Pairing a minibinder with a metallo-beta-lactamase domain

An arginine stands out on one strand of our target, a metallo-beta-lactamase domain-containing protein, with several binder residues gathered around it. Our 65-residue minibinder lays a long strand of its own alongside that one. Every structure and binding effect here is inferred by computation, and none is measured.

The target: MWSQWLAPDEQHRVPLACRCLLVREEDGRLILLEAGIGAFFAPELKARYGVVEDGHVLLDNLAAAGSSHEDIDVVILSHLHFDHVGGLLAAWDGGPARLLFPNARFVASRSAWQRAKEPHARDRASFIPELITLLENSDRLVLTDGETPDCLPADYRF

The starting binder: GITVDFDFDDEPGGSTTVTVRDDDEVLWRVTLANDDPEPITTPEVAGRTFYLLYSNRYYRDRRSQ

Computed backbone of the complex, before any changes:
């Protein structure tokens, strides 16, 4: 283990995987809980936040599970910090941010959405302003105050 | 009703525990190291199939970022 006066101890950190849960309902509906951090950061920010993989790992794992982002009917987001929603964006390619999941409804609590639109100064950097705009313009954002939206099975609880 | 809980331990070598419940009954629970790259598929549970997916990894700086 390196001392504090040498290089930062970051090379001894274990990367943290972003976990997402895909649910296949009996009727074939596909529901994704969380979207992880994805691969949307430009190189400077990718290095700053220590994003490990260059590719979009969630998309690869959706394909391995027999699906694609285009097959997802609902995405549920517990909050809108970048490590839960960055996977909604295409991998960085030098151009503007691009929203994936073209057929999905995006479910979030109204309070989480409000926080993301008007963040406190202490956590403003944790949000992706471009994604907030893309979600709003998609017309597929569904906000809840705790009730189960109609796009989800009635026995889902928030 | 169905709920899903992610209990995340962000210490070095930490794990995430995913619990699926129907009300108070645990239908499924798994604990994975935070850097484990393998997806996990459940058998059908309460009419559903669950796929716990691995997504992109990132470093979390415990000293403030």
């Amino acid at each position: 283990m390196w001392s504090q006066w040498l290089a930062p101890d970051e090379q001894h950190r274990v990367p943290l995987a972003c976990r997402c849960l895909l649910v296949r309902e009996e009727d074939g509906r596909l529901i994704l809980l969380e979207a992880g951090i994805g691969a949307f950061f430009a190189p400077e920010l990718k290095a700053r936040y220590g994003v490990v993989e260059d590719g979009h790992v969630l998309l690869d794992n959706l394909a391995a599970a027999g699906s694609s982002h285009e097959d997802i009917d609902v995405v549920i987001l517990s909050h809108l910090h970048f490590d839960h929603v960055g996977g909604l964006l295409a991998a960085w390619d030098g151009g503007p941010a691009r929203l994936l999941f073209p057929n999905a409804r995006f479910v979030a609590s109204r309070s989480a959405w409000q926080r993301a639109k008007e963040p406190h100064a202490r956590d403003r950097a944790s949000f992706i302003p471009e994604l907030i705009t893309l979600l709003e313009n998609s017309d597929r954002l569904v906000l809840t105050d705790g009730e189960t939206p109609d796009c989800l099975p009635a026995d889902y609880r928030f | 009703g169905i709920t899903v809980d992610f209990d995340f331990d962000d210490e070095p070598g930490g794990s995430t525990t995913v619990t699926v419940r129907d009300d108070d009954e645990v239908l499924w629970r798994v604990t994975l190291a935070n850097d484990d790259p393998e997806p996990i598929t459940t058998p059908e549970v309460a009419g559903r199939t669950f796929y716990l997916l691995y997504s992109n990894r990132y470093y979390r700086d415990r000293r403030s970022q």

Each design makes swaps in the binder and is compared with the baseline, the best design so far. Swaps come in pairs, so their individual effects can only be inferred.

What happens with leucine in place of Phe6 and serine in place of Leu32? Prediction: the design ranks worse. Both original side chains lie against the target's Arg19, and Phe6 also meets its Glu34. Leu6 turns to the target's Leu21, while Ser32 hydrogen-bonds to the arginine. That bond may be poor compensation for the lost nonpolar cover.

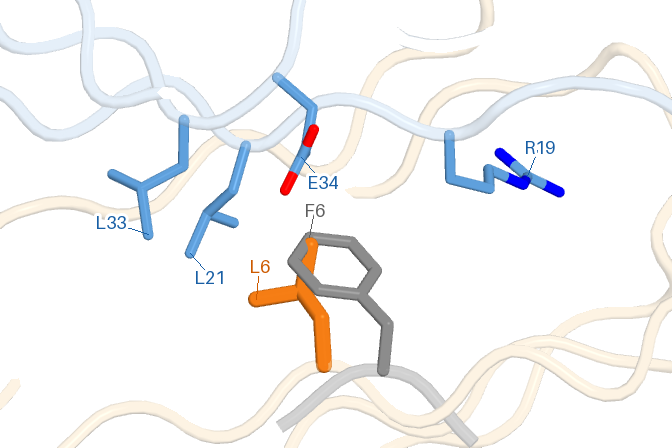
Leucine in place of Phe6 near the target's Arg19, Leu21 and Glu34, with the old side chain gray, the new one orange and target residues blue. Each close-up shows one of several predicted models, with close polar atoms joined by dashes; the text counts only contacts that most of the models share.

What about glutamate in place of Arg48 and alanine in place of Arg63? Prediction: affinity falls sharply. On the long strand, Arg48 forms salt bridges with the target's Glu25 and Asp155 and rests on its Val23. Glutamate gives these up and brings a negative charge beside Glu25. Position 63 has no lasting contact either way, so the charge reversal is the likelier cause.

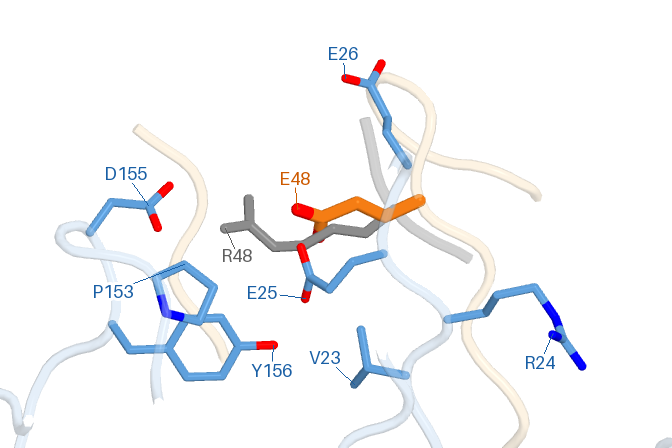
Glutamate in place of Arg48, near the target's Val23, Glu25 and Asp155.

How does the binder fare with alanine in place of Gly47 and asparagine in place of Arg48? Prediction: the pair is expected to hurt. Asn48 hydrogen-bonds to the target's Glu25, but a neutral amide cannot form salt bridges. Ala47, in the adjoining loop, touches the target's Glu26 but loses glycine's backbone bond to it.

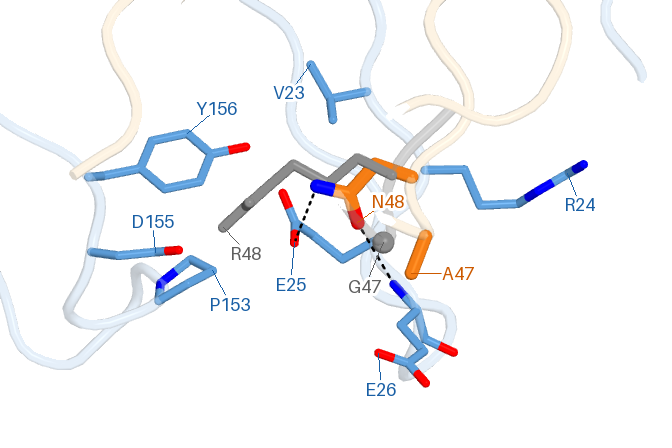
Asparagine in place of Arg48 and alanine in place of Gly47, near the target's Glu25, Glu26 and Asp155.

Now take glutamate in place of Gly1 and threonine in place of Leu53: what follows? Prediction: affinity decreases. Leu53 reaches a largely greasy patch formed by the target's Leu22, Leu58, Asn61 and Leu62. The shorter threonine hydrogen-bonds to Asn61 but leaves the leucines, which plausibly explains the loss. Position 1 only grazes the target, although nearby Ile2 loses its backbone pairing.

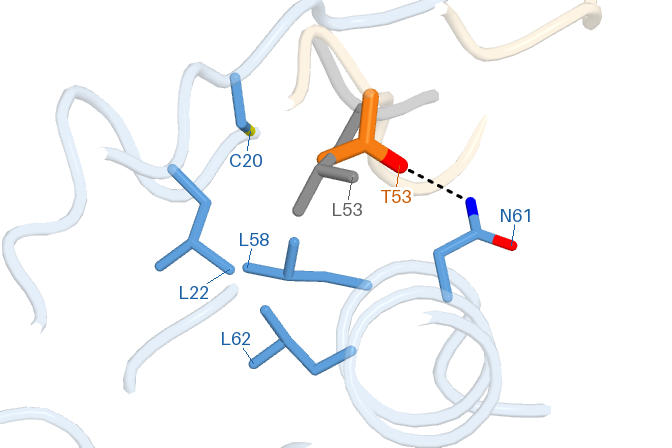
Threonine in place of Leu53, near the target's Leu22, Leu58, Asn61 and Leu62.

What comes of leucine in place of Asp10 and serine in place of Asp36? Prediction: affinity rises, and this becomes the baseline. Asp10 scarcely meets the target, whereas Leu10 settles against its His79. At position 36, a backbone bond to the target's Arg19 is lost, and the binder's Val4 takes over from Ile2 in pairing with the target's Asp155 and Arg157. New packing or the removal of two loop charges could be responsible.

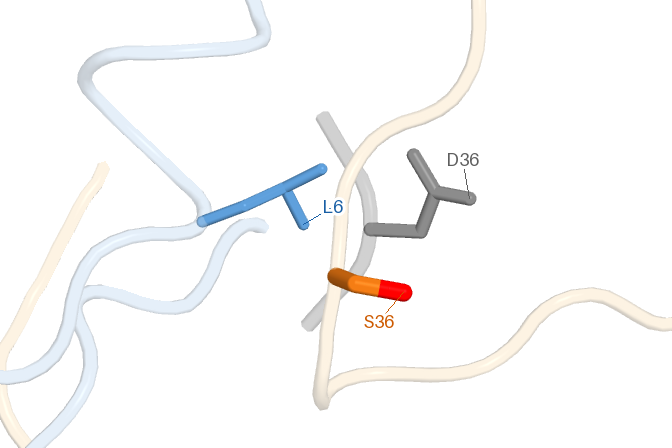
Serine in place of Asp36 near the target's Leu6, with the old binder laid onto the new pose.

What do proline in place of Ala33 and threonine in place of Pro37 do? Prediction: the design ranks better, so both swaps join Leu10 and Ser36 in the baseline. Ala33 only brushes the target at this stage, while the backbone of Pro33 accepts a hydrogen bond from its Arg19. Thr37 gives up a contact with the target's Trp5, and the binder's Ile2 resumes its pairing. Proline's rigid ring may steady the backbone beside the arginine.

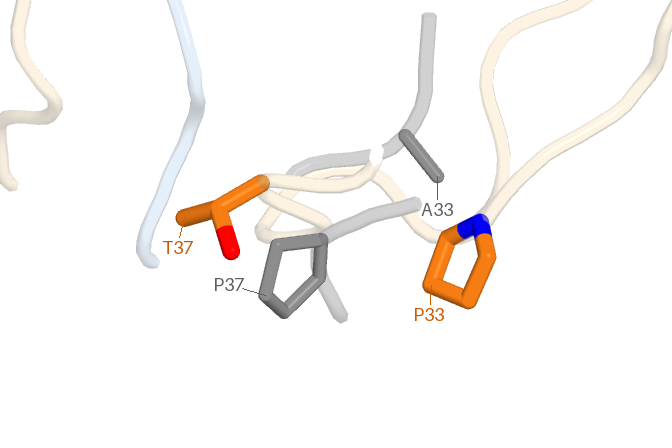
Threonine in place of Pro37 and proline in place of Ala33, with the old binder laid onto the new pose and no target residue close enough to draw.

Where do glutamate in place of Leu32 and valine in place of Arg48 leave us? Prediction: the design ranks far worse. Glu32 might seem a partner for the target's Arg19, yet it hardly reaches the residue that leucine lay against. Val48 still touches the target's Glu25, but offers it neither charge nor a hydrogen bond, and the bridge to Asp155 goes too.

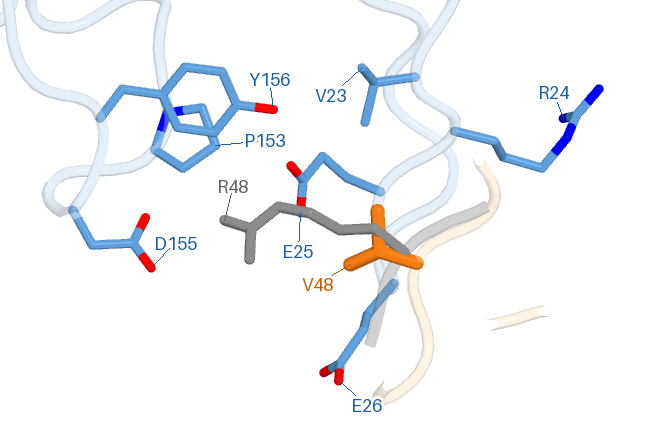
Valine in place of Arg48, near the target's Val23, Glu25 and Asp155.

What should we expect from arginine in place of Glu44 and alanine in place of Tyr54? Prediction: affinity falls. Position 44 holds no stable contact before or after. Tyr54 covers the target's Ala17 and Val57 and hydrogen-bonds to its Glu53, while alanine keeps only the backbone bond to its Asn61. The missing ring and hydroxyl are the probable cost.

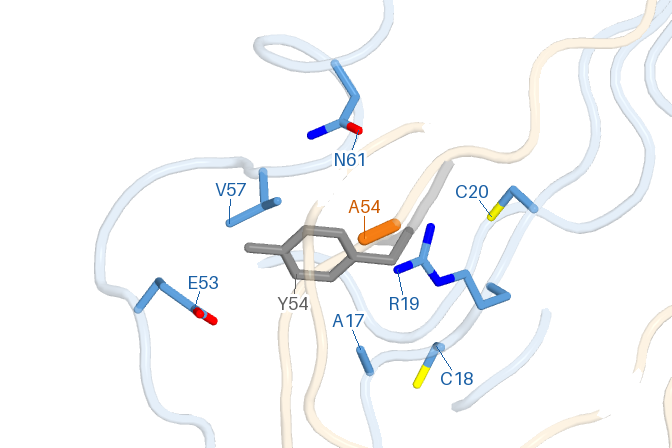
Alanine in place of Tyr54, near the target's Ala17, Glu53, Val57 and Asn61.

And glutamine in place of Tyr51, with histidine in place of Arg63? Prediction: affinity is about unchanged, and the baseline stays. Gln51 keeps the backbone pairing but trades tyrosine's packing on the target's Leu22 and Ala65 for a hydrogen bond to its Arg24, perhaps an even exchange. Position 63 leans on the target's His12 either way.

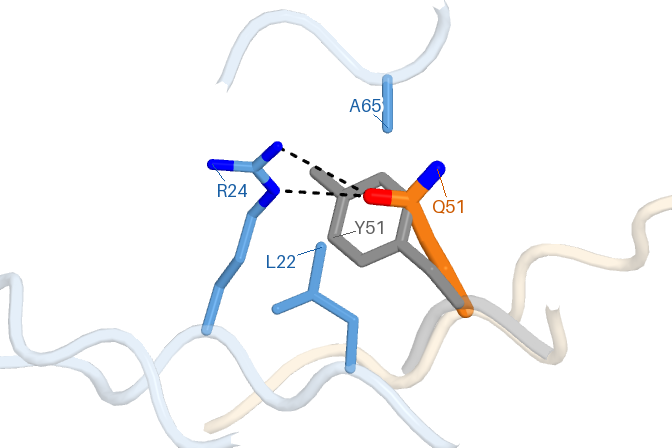
Glutamine in place of Tyr51, near the target's Leu22, Arg24 and Ala65.

What is the effect of arginine in place of both Tyr54 and Tyr59? Prediction: affinity decreases steeply. Each arginine gains a salt bridge, to the target's Glu53 and Glu10 respectively. But Arg54 leaves the target's Val57, and Arg59 abandons its Pro15, Gly50 and Val52 while sitting near the like charge of its Arg13. The bridges apparently cannot repay the lost aromatic packing.

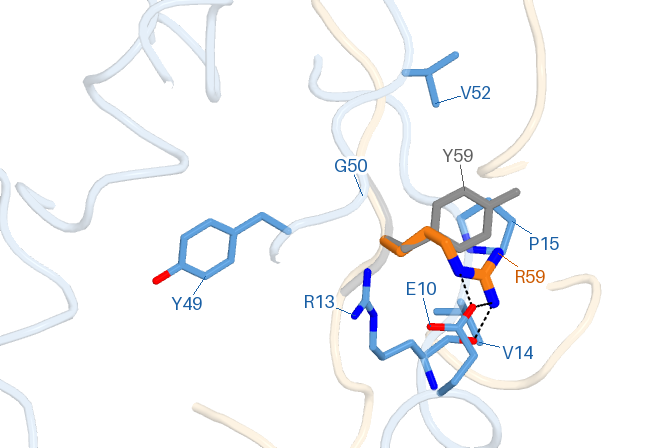
Arginine in place of Tyr59, near the target's Glu10, Arg13, Pro15 and Val52.

How about histidine in place of Arg48 and leucine in place of Phe50? Prediction: the design ranks worse. His48 retains contact with the target's Val23 and hydrogen-bonds to its Glu25, but, being shorter and mostly neutral, makes neither salt bridge. Leu50 meets the target's Leu21 and Val23 as phenylalanine does, though its smaller size may also matter.

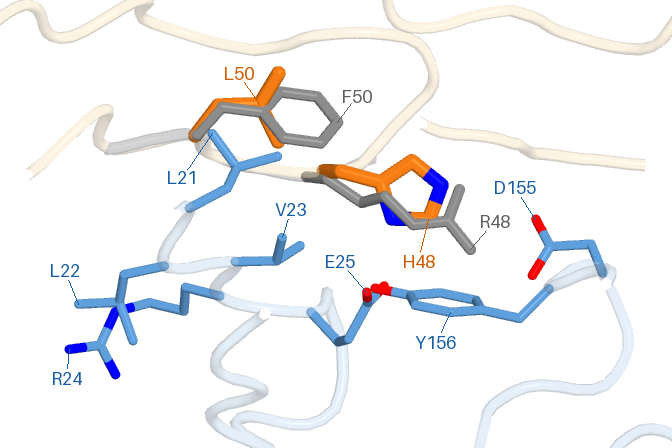
Histidine in place of Arg48 and leucine in place of Phe50, near the target's Leu21, Val23, Glu25 and Asp155.

What changes with tyrosine in place of Phe50 and arginine in place of Ser55? Prediction: the pair is expected to hurt badly. Tyr50 keeps the same neighbours. Little Ser55 hydrogen-bonds to the backbone of the target's Ala35 and Gly38. Arginine loses those bonds and presses against the target's Cys18, Arg19 and Cys20, while the binder's Phe6 and Phe8 come away from Arg19. This suggests crowding.

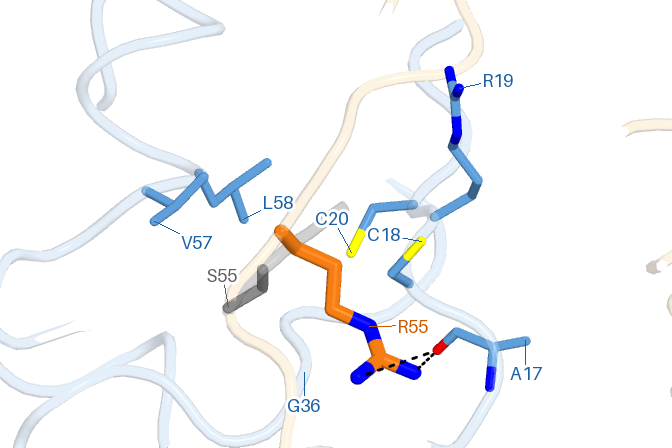
Arginine in place of Ser55, near the target's Cys18, Arg19, Cys20 and Gly36.

What of glutamate in place of Leu52 and tyrosine in place of Arg57? Prediction: affinity falls a long way. Glu52 gains a salt bridge to the target's Arg19 but lets go of its Leu21. Tyr57 loses arginine's salt bridge to the target's Glu53 and the backbone pairing with its Val52. The whole pose shifts, making the cause hard to place.

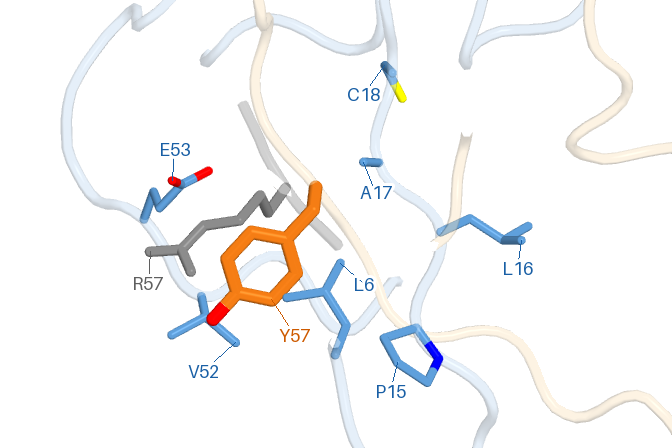
Tyrosine in place of Arg57, near the target's Pro15, Leu16, Val52 and Glu53.

Suppose we put aspartate in place of Tyr51 and leucine in place of Asn56: what then? Prediction: the design ranks much worse. Asp51 loses the packing on the target's Leu22 and Ala65 without glutamine's compensating bond. Asn56 hydrogen-bonds to the backbone of the target's Gly55 and Val57, which leucine's side chain cannot do. Leaving those polar groups without their partner is probably costly.

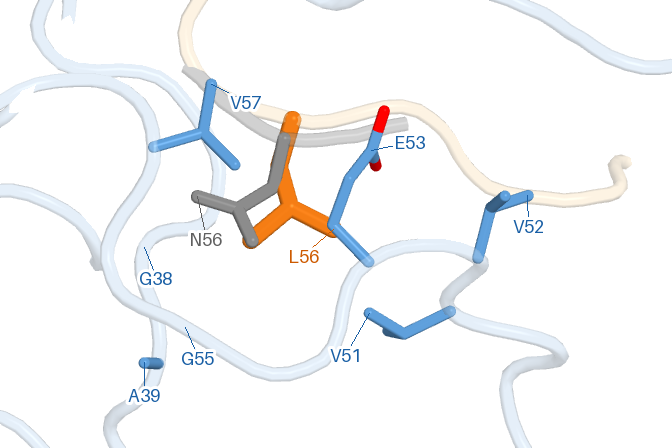
Leucine in place of Asn56, near the target's Gly38, Gly55 and Val57.

How do aspartate in place of Thr3 and histidine in place of Leu53 compare? Prediction: the design ranks about level, and the baseline stands. Asp3 drops threonine's contact with the target's Arg157. His53 leaves the target's Leu22 but stays against its Asn61 and paired with its Cys20. Histidine may fill this space better than threonine does.

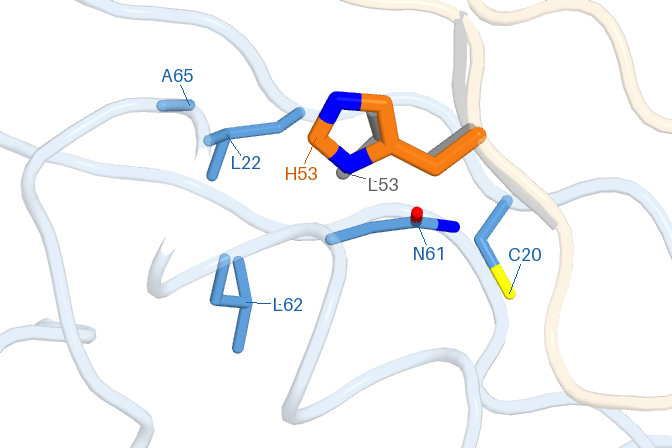
Histidine in place of Leu53, near the target's Cys20, Leu22 and Asn61.

What results from phenylalanine in place of both Ile2 and Tyr58? Prediction: affinity hardly moves, and neither swap is kept. Phe2 preserves the backbone pairing and adds contact with the target's Asp155 and Tyr156. Phe58 loses the hydrogen bond to the target's Asp83 but still nestles against its Cys18, Ile37 and Val51. The ring seems to matter more than the hydroxyl, unless the two swaps offset each other.

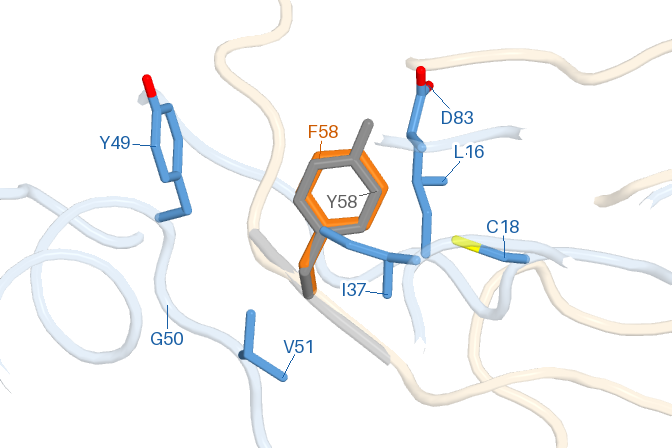
Phenylalanine in place of Tyr58, near the target's Cys18, Ile37, Val51 and Asp83.

What happens with tyrosine in place of Ser55 and serine in place of Arg62? Prediction: affinity decreases greatly. Ser62 preserves the backbone bond to the target's His12 and the contact with its Val14. Tyr55, like arginine before it, forfeits serine's bonds to the target's Ala35 and Gly38 and pushes against its Cys18, Arg19 and Cys20. Bulk is the likely common problem.

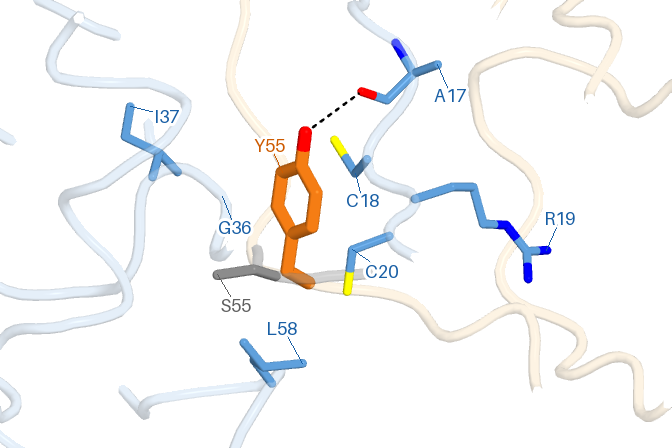
Tyrosine in place of Ser55, near the target's Cys18, Arg19, Cys20 and Gly36.

The best design overall carries Leu10, Pro33, Ser36 and Thr37. It ranks far better than the starting binder, and its interface is predicted with confidence.

Its sequence: GITVDFDFDLEPGGSTTVTVRDDDEVLWRVTLPNDSTEPITTPEVAGRTFYLLYSNRYYRDRRSQ

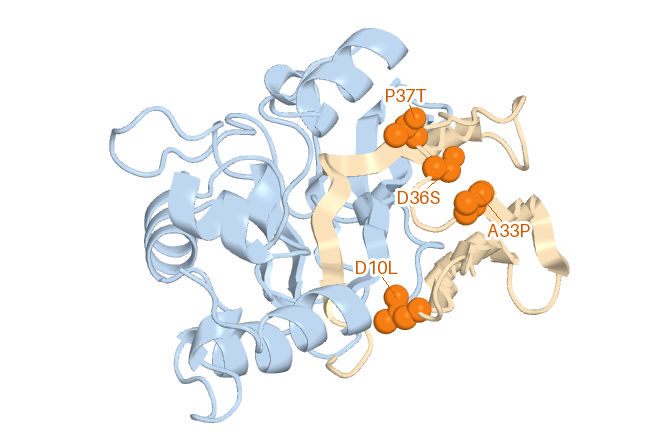
The whole final complex, with the target pale blue, the binder pale orange and the side chains that differ from the start as orange spheres.

So what does this target want? The predictions favor a long binder strand, roughly positions 48 to 60, paired backbone to backbone with the target. Along it they favor arginine at 48 and 57 facing acidic residues, nonpolar packing at 50 and 52, tyrosine at 54 and 59, a small serine at 55, asparagine at 56 and an aromatic ring at 58. Around the target's Arg19 they favor nonpolar cover from Phe6 and Leu32, with backbone bonds from positions 33 to 36.

The modelled gains come from outside that strand, while glutamine at 51 and histidine at 53 appear tolerated. The predictions argue against removing the positive charge at 48, adding bulk at 55, or giving up good packing for a new salt bridge.